# Side-chain changes in a nanobody against a GST N-terminal domain-containing protein

The target is a GST N-terminal domain-containing protein from Pseudomonadota.

Target sequence: MILYSAPPSYYSMIGRLALNAAQISFENHHMDIHVRKEQLAPWYIALNPHMTVPTLVDGKTILIDSQDILRLAATQAGNQWLDIDLNLSPQIEAVVKAHYAIPIERLTFCKAMLHLPILKFIFPRALGGIIKGLQAQLATAKDPAAVQAKITLNQSRIAYFTQGASLKEKMTLERNRVSAYLDQLPTLGNFLFGDKPSSADIVTAVLFGRLKMIGEYALVTNHARGLVLDQWFSRMQQQTAFQKSDIWLRFQWWRILLRG

Starting nanobody, numbered sequentially along the chain: QWQLVESGGGLVQAGGSLRLSCTASGFEVSDYYMGWYRQTAGNEREWVAWIFLDGTTYYADSVKGRFTISRDNAKNTVYLQMNSLKPEDTAVYYCAALLVDSYVPKFNLYWGQGTPVTVSS

The predicted pose of the binder on its target:
Amino acid sequence: MILYSAPPSYYSMIGRLALNAAQISFENHHMDIHVRKEQLAPWYIALNPHMTVPTLVDGKTILIDSQDILRLAATQAGNQWLDIDLNLSPQIEAVVKAHYAIPIERLTFCKAMLHLPILKFIFPRALGGIIKGLQAQLATAKDPAAVQAKITLNQSRIAYFTQGASLKEKMTLERNRVSAYLDQLPTLGNFLFGDKPSSADIVTAVLFGRLKMIGEYALVTNHARGLVLDQWFSRMQQQTAFQKSDIWLRFQWWRILLRG
Amino acid sequence: QWQLVESGGGLVQAGGSLRLSCTASGFEVSDYYMGWYRQTAGNEREWVAWIFLDGTTYYADSVKGRFTISRDNAKNTVYLQMNSLKPEDTAVYYCAALLVDSYVPKFNLYWGQGTPVTVSS
Repeated sequence: MILYSAPPSYYSMIGRLALNAAQISFENHHMDIHVRKEQLAPWYIALNPHMTVPTLVDGKTILIDSQDILRLAATQAGNQWLDIDLNLSPQIEAVVKAHYAIPIERLTFCKAMLHLPILKFIFPRALGGIIKGLQAQLATAKDPAAVQAKITLNQSRIAYFTQGASLKEKMTLERNRVSAYLDQLPTLGNFLFGDKPSSADIVTAVLFGRLKMIGEYALVTNHARGLVLDQWFSRMQQQTAFQKSDIWLRFQWWRILLRG
Repeated sequence: QWQLVESGGGLVQAGGSLRLSCTASGFEVSDYYMGWYRQTAGNEREWVAWIFLDGTTYYADSVKGRFTISRDNAKNTVYLQMNSLKPEDTAVYYCAALLVDSYVPKFNLYWGQGTPVTVSS
């Protein structure tokens, strides 16, 4: 079993944490998506036509969506997780669905551009460079529709920052999405749904790690149940699976810049 | 290790000129967005100029037309040519490298030690 994952990737962290928390043995294959852009290489596109991380390969099985990796981990964990509890399963699935509905990168982009306004010129240039690279691959692509979808996705990111509401209004909207997610989290035991972990604990722990990394953890600590949620995250950080999963609580520039 | 070393600061009369230099080691200035900031006592650092990877330049309104940022890749050096200096330009000038990742995204500013500039009336 091989997990192709990028260290700071939000969804790669979900994949790593899910597999480790389910006690699944895997080879962690490091993807350089920042400098070498290995997700755009022909060998990787053959595994994942969407050019995303993570990708799980286990014999004939290829999972290209972190949500499917999370489901595989929940199935393997069986009664060690609460996902199979028929009374809790619908609620756990609702939390996981709500988590995946959060466009977490928008919060990070808005915050960066409000803090350093020159990034309004830099981020569209960087995304434009990615688009140009994808356009150059389109003529020889094995899956032109997947390449075009990635082009369209990056074009929509640029449009989000150049159209509509002000950055302050967008930042407020994105913070409110996170706060609404926190409102629905249960605090029923040592884990969110009780005394055993669930898929909801996995995705929420990665979200809280990202909130720390981008300086938005006040959304947790200022929440009405912030004390209980912070204590829960402290317990998650003490799990061996969390410590093994390379969950970034701060951005580690040296690990990206030294991959030469 | 990464270093940014500023030089060329000093005392100059109003209307005069100075050229600041920022030499990088441990990385290539051509690989990063490079900038100049300045700081007066009791205030936060304020942006002065940027030079982008493609050579595009941006300036703060207070220095536009008087200051020019440039880059010499062979010398791994960024310059700030400051003309028509005013007493308001008195500050410690800092070179900055912008660390940016567009995937996460995330940014950070890596600073030099600063070079003081005093513009007397």

All structures and effects on binding described here are computed predictions, not laboratory measurements.

## Y103D

Changing Y103 in the nanobody's CDR3 to aspartate is predicted to be very harmful. In the starting design, which serves as the parent, the tyrosine ring rests against target I33 and H34. The variant cannot be placed on the target with confidence. Aspartate is short and charged, so it probably cannot cover the surface that the broad ring does.

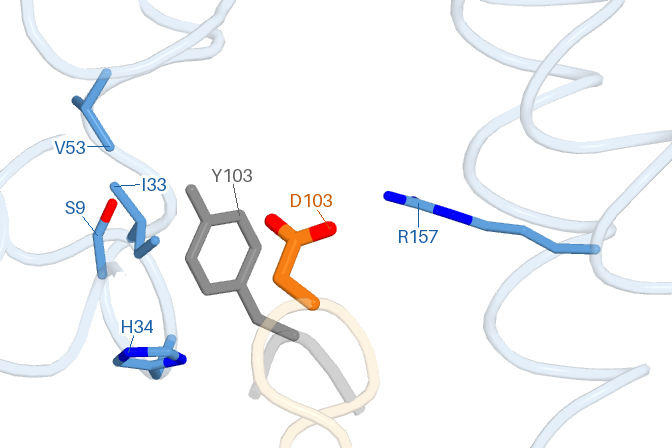
Y103D, with the old side chain in gray, the new one in orange, and target residues including I33 and H34 in blue. Each close-up shows one of several predicted models, with close polar atoms joined by dashes; some don't hold up in repeat predictions, and the text doesn't count them.

## D101M

D101M, also in CDR3, is predicted to do severe harm. The parent's aspartate hydrogen-bonds to target H34 and lies against H34, F251 and W253. With methionine, no reliable binding pose emerges. A hydrophobic side chain might seem to suit these aromatic neighbors, but the result suggests that the compact carboxylate and its bond to histidine matter more.

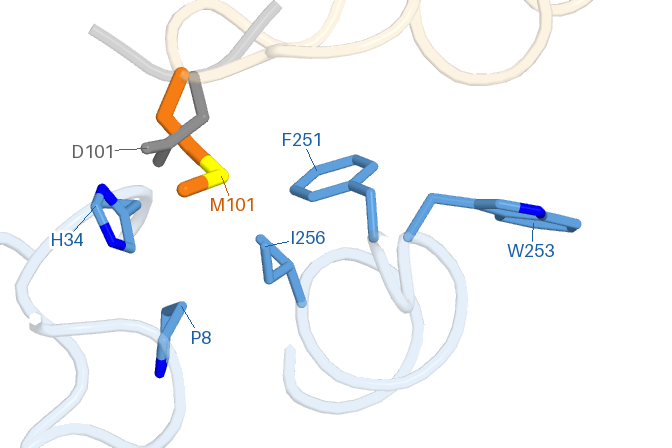
D101M among target residues P8, H34, F251, W253 and I256.

## N108H

The CDR3 change N108H is predicted to be helpful. Asparagine only rests against target W253, whereas histidine keeps that contact and adds a hydrogen bond. A polar ring plausibly suits tryptophan by offering both a flat face and a bonding partner.

Other contacts shift too. Nanobody W2 moves from target L257 to L258, and nanobody Y32 trades its packing against L257 for a hydrogen bond to that residue's backbone. Nanobody D31 reaches target R259, while D101 leaves target F251. This variant becomes the parent.

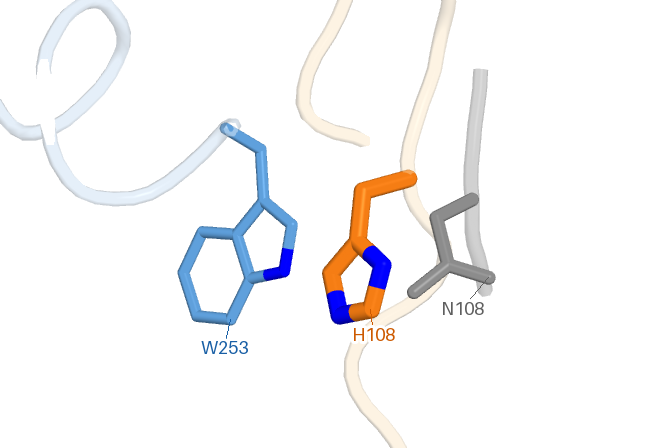
N108H beside target W253.

## Y58V

In CDR2, Y58V is predicted to be harmless, though it brings no gain. Tyrosine touches target I118 and F121 and hydrogen-bonds to R125. Valine retains only I118, and nanobody V100 also loses its contact with target I122. The tyrosine's extra reach and hydrogen bond therefore appear dispensable. The parent keeps Y58.

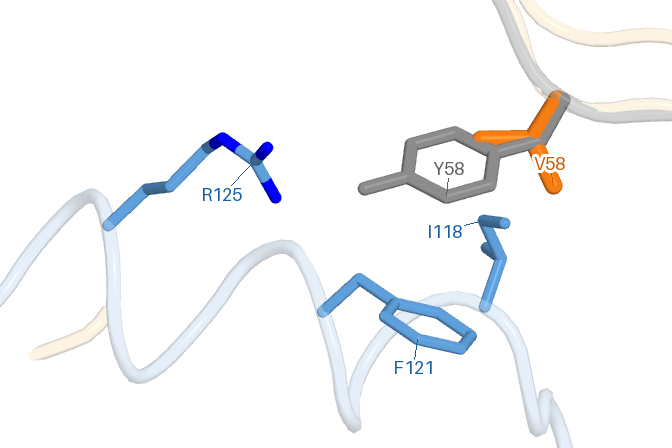
Y58V with target I118, F121 and R125.

## D101H

Histidine in place of nanobody D101 is predicted to be strongly harmful. In the current parent, the aspartate hydrogen-bonds to target H34 and contacts both H34 and L257. The variant has no dependable pose. Histidine can form hydrogen bonds, yet it fares as poorly as methionine, which suggests that this position needs aspartate's negative charge, its small size, or both.

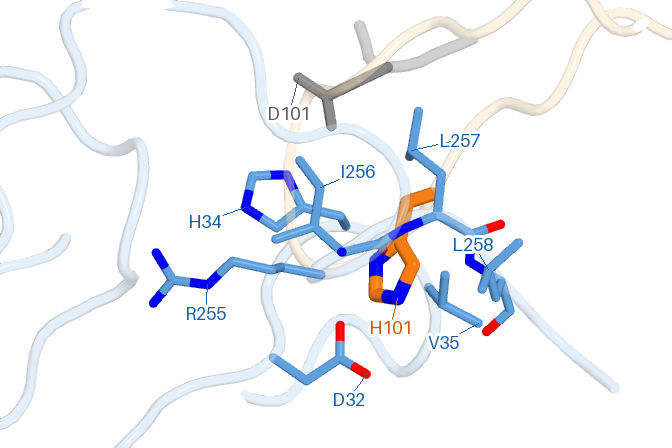
D101H laid onto the parent's pose, with target residues including H34, I256 and L257.

## Y33I

The prediction for Y33I, in CDR1, is that it is very harmful. The parent's tyrosine lies against target I122, and with isoleucine the arrangement of the complex becomes uncertain. Two isoleucines can pack well in principle, so hydrophobicity alone seems insufficient here. The flat ring, its polar hydroxyl or both may be needed.

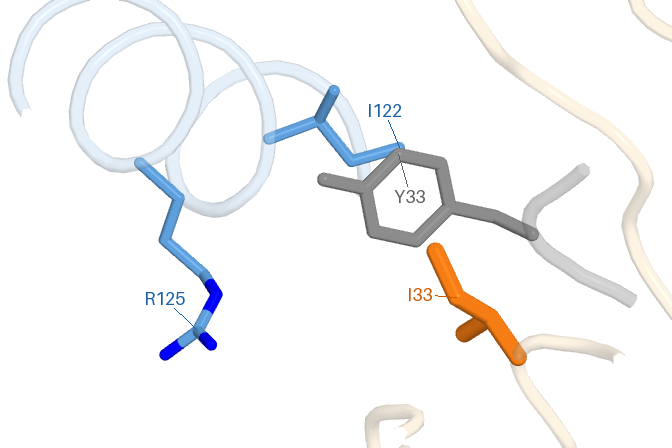
Y33I near target I122 and R125.

## F107I

Replacing F107 in CDR3 with isoleucine is predicted to be highly harmful. Phenylalanine nestles among target A112, H115, L116 and L119, a largely nonpolar patch. The variant yields no trustworthy pose. Isoleucine is shorter and branches next to the backbone, so it probably fills this space poorly.

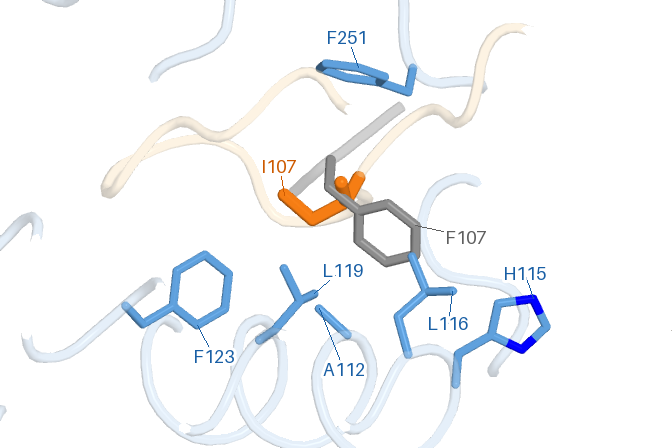
F107I with target residues including A112, H115, L116 and L119.

## F107L

Leucine at nanobody position 107 is also predicted to be very harmful. Where the parent sets its ring against target A112, H115, L116 and L119, this variant cannot be docked convincingly. Leucine branches farther out than isoleucine, so the branch point is unlikely to be the whole problem. Both lack the size and flatness of an aromatic ring.

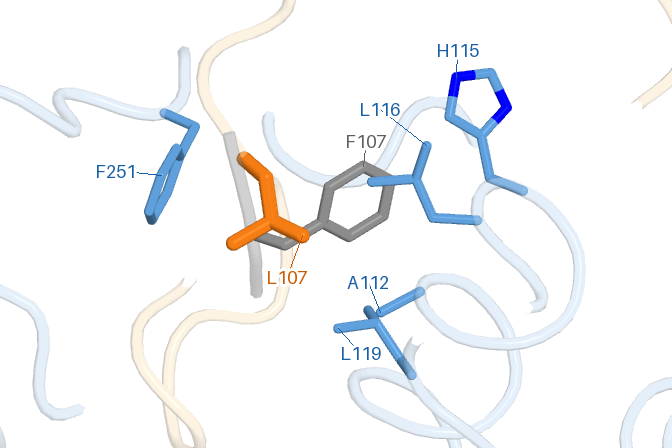
F107L among target A112, H115, L116, L119 and F251.

## F52D

F52D, in CDR2, is predicted to cause major harm. Phenylalanine covers target I118, F121, I122 and R125 along one face of a helix. Aspartate exchanges all that packing for a salt bridge to R125. Elsewhere, nanobody V104 gains target H34, but Y32 loses its hydrogen bond to the target's L257 backbone and V100 loses target I122.

The charge pair apparently cannot repay the loss of hydrophobic cover, perhaps in part because R125 already has an acidic partner in nanobody D54.

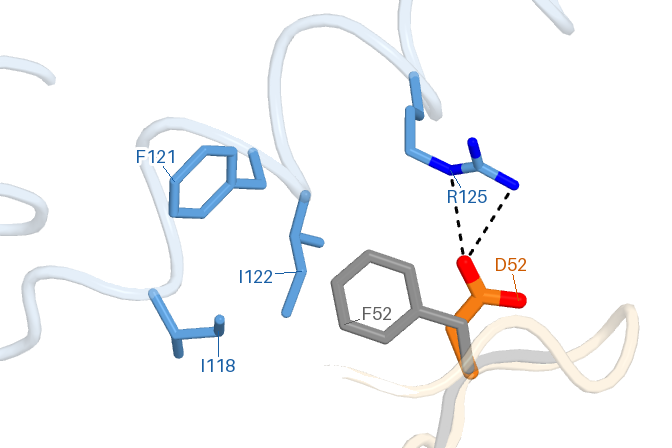
F52D facing target I118, F121, I122 and R125.

## Y33F

Y33F removes only a hydroxyl from the nanobody, yet it is predicted to be very harmful. Phenylalanine still meets target I122, so the direct contact does not explain the result. Nearby, nanobody D31 loses target R259, and Y32 loses its hydrogen bonds to the target backbone at L257 and R259. A polar group on the ring at position 33 may help to seat CDR1, although these lost contacts need not be the cause.

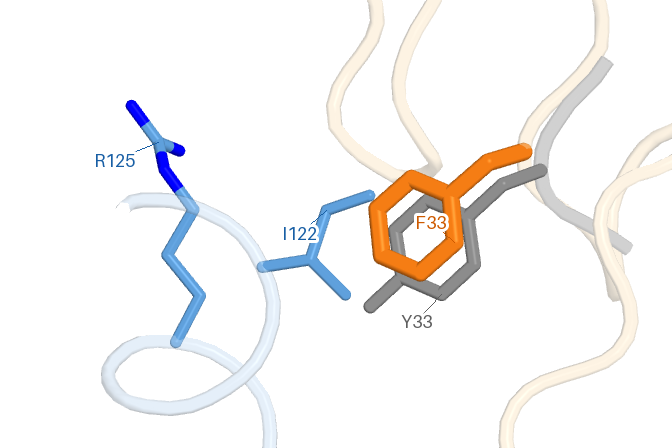
Y33F near target I122 and R125.

## K106G

Trimming CDR3 residue K106 to glycine is predicted to be helpful. The parent's lysine lies against target T108, M213 and F251, while glycine only grazes F251. Nanobody T56 gains a hydrogen bond to target R125 and V104 gains contact with target H34, whereas V100 and Y110 lose target I122 and W253, respectively.

Lysine's charge may be costly in these mostly nonpolar surroundings, or glycine may let the loop turn more easily after nanobody P105. A side chain can touch the target and still be a liability. This variant, carrying N108H and K106G, becomes the parent.

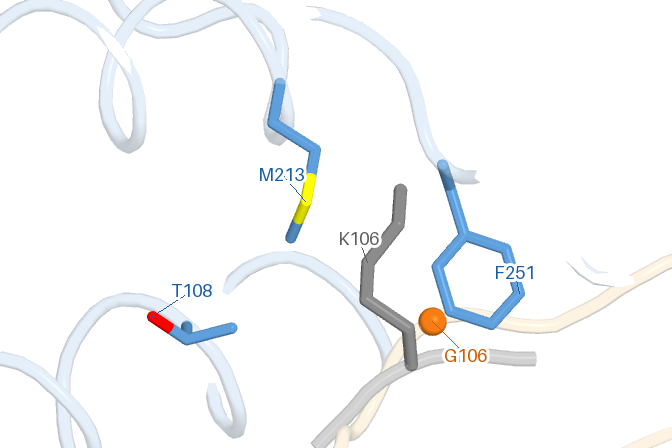
K106G with target T108, M213 and F251.

## F107L alongside G106

In the new parent, F107L is again predicted to be severely harmful. Phenylalanine still contacts target A112, H115, L116 and L119, and leucine again leaves the pose unresolved. Whatever freedom the neighboring glycine gives the loop, it does not seem to compensate for the missing ring.

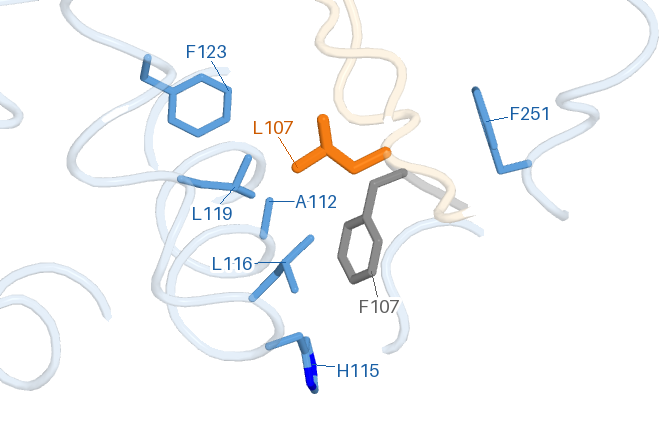
F107L with target residues including A112, H115, L116 and L119.

## S102I

Isoleucine in place of CDR3 residue S102 is predicted to help. Serine makes only glancing contact with target F109, F123, A126, L127 and I130, all of them nonpolar. Isoleucine settles against F123 and I130, probably filling a hydrophobic space that a small polar residue leaves underused.

Around it, nanobody V100 regains target I122, D101 reaches target I256, and Y103 picks up target H34 as V104 lets it go. S102I is carried forward in the parent with N108H and K106G.

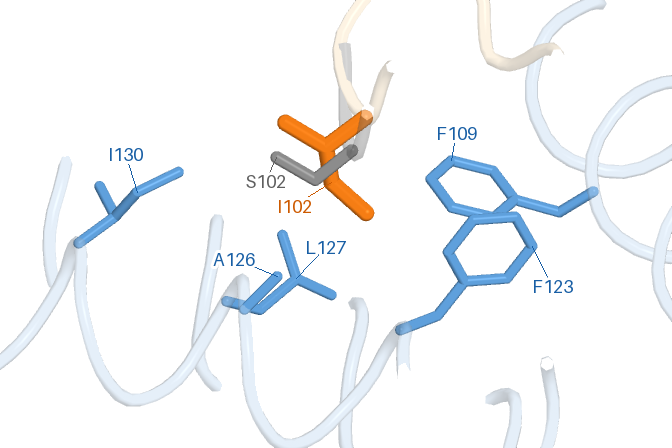
S102I among target F109, F123, A126, L127 and I130.

## Y33H

The nanobody change Y33H is predicted to be harmless, leaving the variant about level with the parent. Histidine rests against target I122 just as tyrosine does. Taken with the isoleucine and phenylalanine variants, this suggests that the position needs a ring with a polar group, although those changes were made in an earlier parent. Y33 is retained.

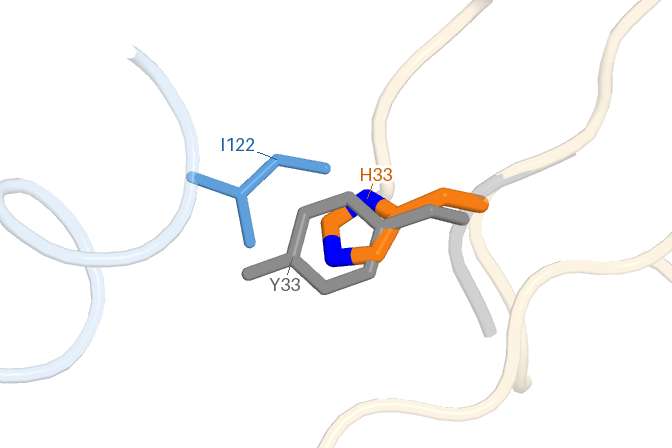
Y33H beside target I122.

## F107L alongside I102 and G106

With I102 also present in the nanobody, the prediction for F107L remains very harmful. The parent's ring occupies the same patch of target A112, H115, L116 and L119, and the leucine variant has no credible placement. Better packing elsewhere in CDR3 does not appear to substitute for this aromatic anchor.

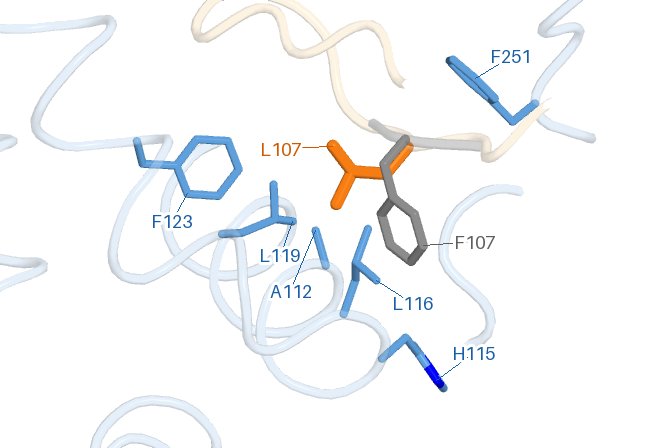
F107L among target A112, H115, L116, L119, F123 and F251.

## Y32N

Swapping Y32 in CDR1 for asparagine is predicted to be essentially neutral. Tyrosine hydrogen-bonds to the target backbone at L257 and R259 and leans on R259, whereas asparagine makes no lasting contact. These bonds near the end of the target chain may be exposed to water and so worth little. Their loss is therefore unlikely to explain the Y33F result on its own. The parent keeps Y32.

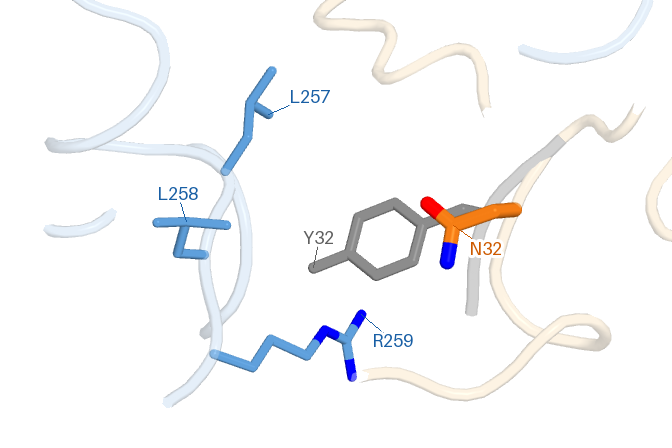
Y32N with target L257, L258 and R259.

## L109I

L109I, in CDR3, is predicted to be harmless but of no clear benefit. Both side chains contact target L116, and nanobody Y103 gains a contact with target K37. The position seems to accept either shape of aliphatic side chain, and the parent stays as it is.

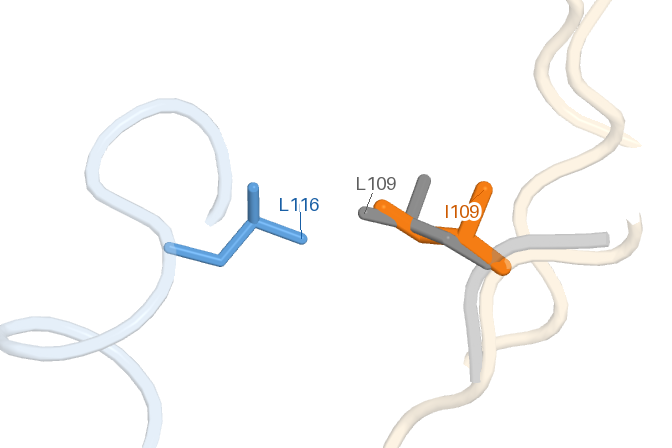
L109I beside target L116.

## The resulting design and what the target favors

The best design combines S102I, K106G and N108H. It is predicted to be far better than the starting nanobody, and its interface is modelled with confidence.

Final sequence: QWQLVESGGGLVQAGGSLRLSCTASGFEVSDYYMGWYRQTAGNEREWVAWIFLDGTTYYADSVKGRFTISRDNAKNTVYLQMNSLKPEDTAVYYCAALLVDIYVPGFHLYWGQGTPVTVSS

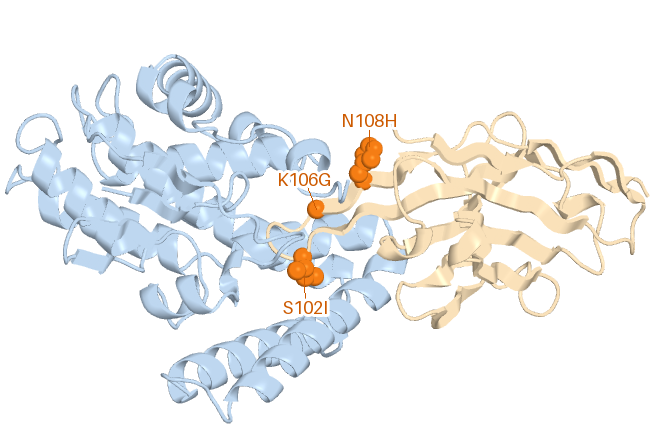
The whole final complex, with the target in pale blue, the nanobody in pale orange and the side chains that differ from the start as orange spheres.

The predictions favor a largely hydrophobic interface led by CDR3, with a few specific polar groups. Aromatic residues of the nanobody appear to anchor it: F107 against target A112, H115, L116 and L119; F52 along the target helix bearing I118, F121 and I122; and Y103 against target I33 and H34. At nanobody position 33, next to target I122, they favor a polar ring such as tyrosine or histidine. At 101 they favor aspartate, hydrogen-bonded to target H34.

Around these anchors, the preferred nanobody residues are a hydrophobic isoleucine at 102 to reach target F123 and I130, glycine rather than lysine at 106, and histidine at 108 to pack against and hydrogen-bond with target W253. Positions 32, 58 and 109 each tolerate the one alternative tried.

The predictions argue against replacing F107 with an aliphatic residue, putting a purely nonpolar side chain at 33, or exchanging D101 for methionine or histidine. They also disfavor trading the ring at 52 or 103 for aspartate, even where that creates a salt bridge.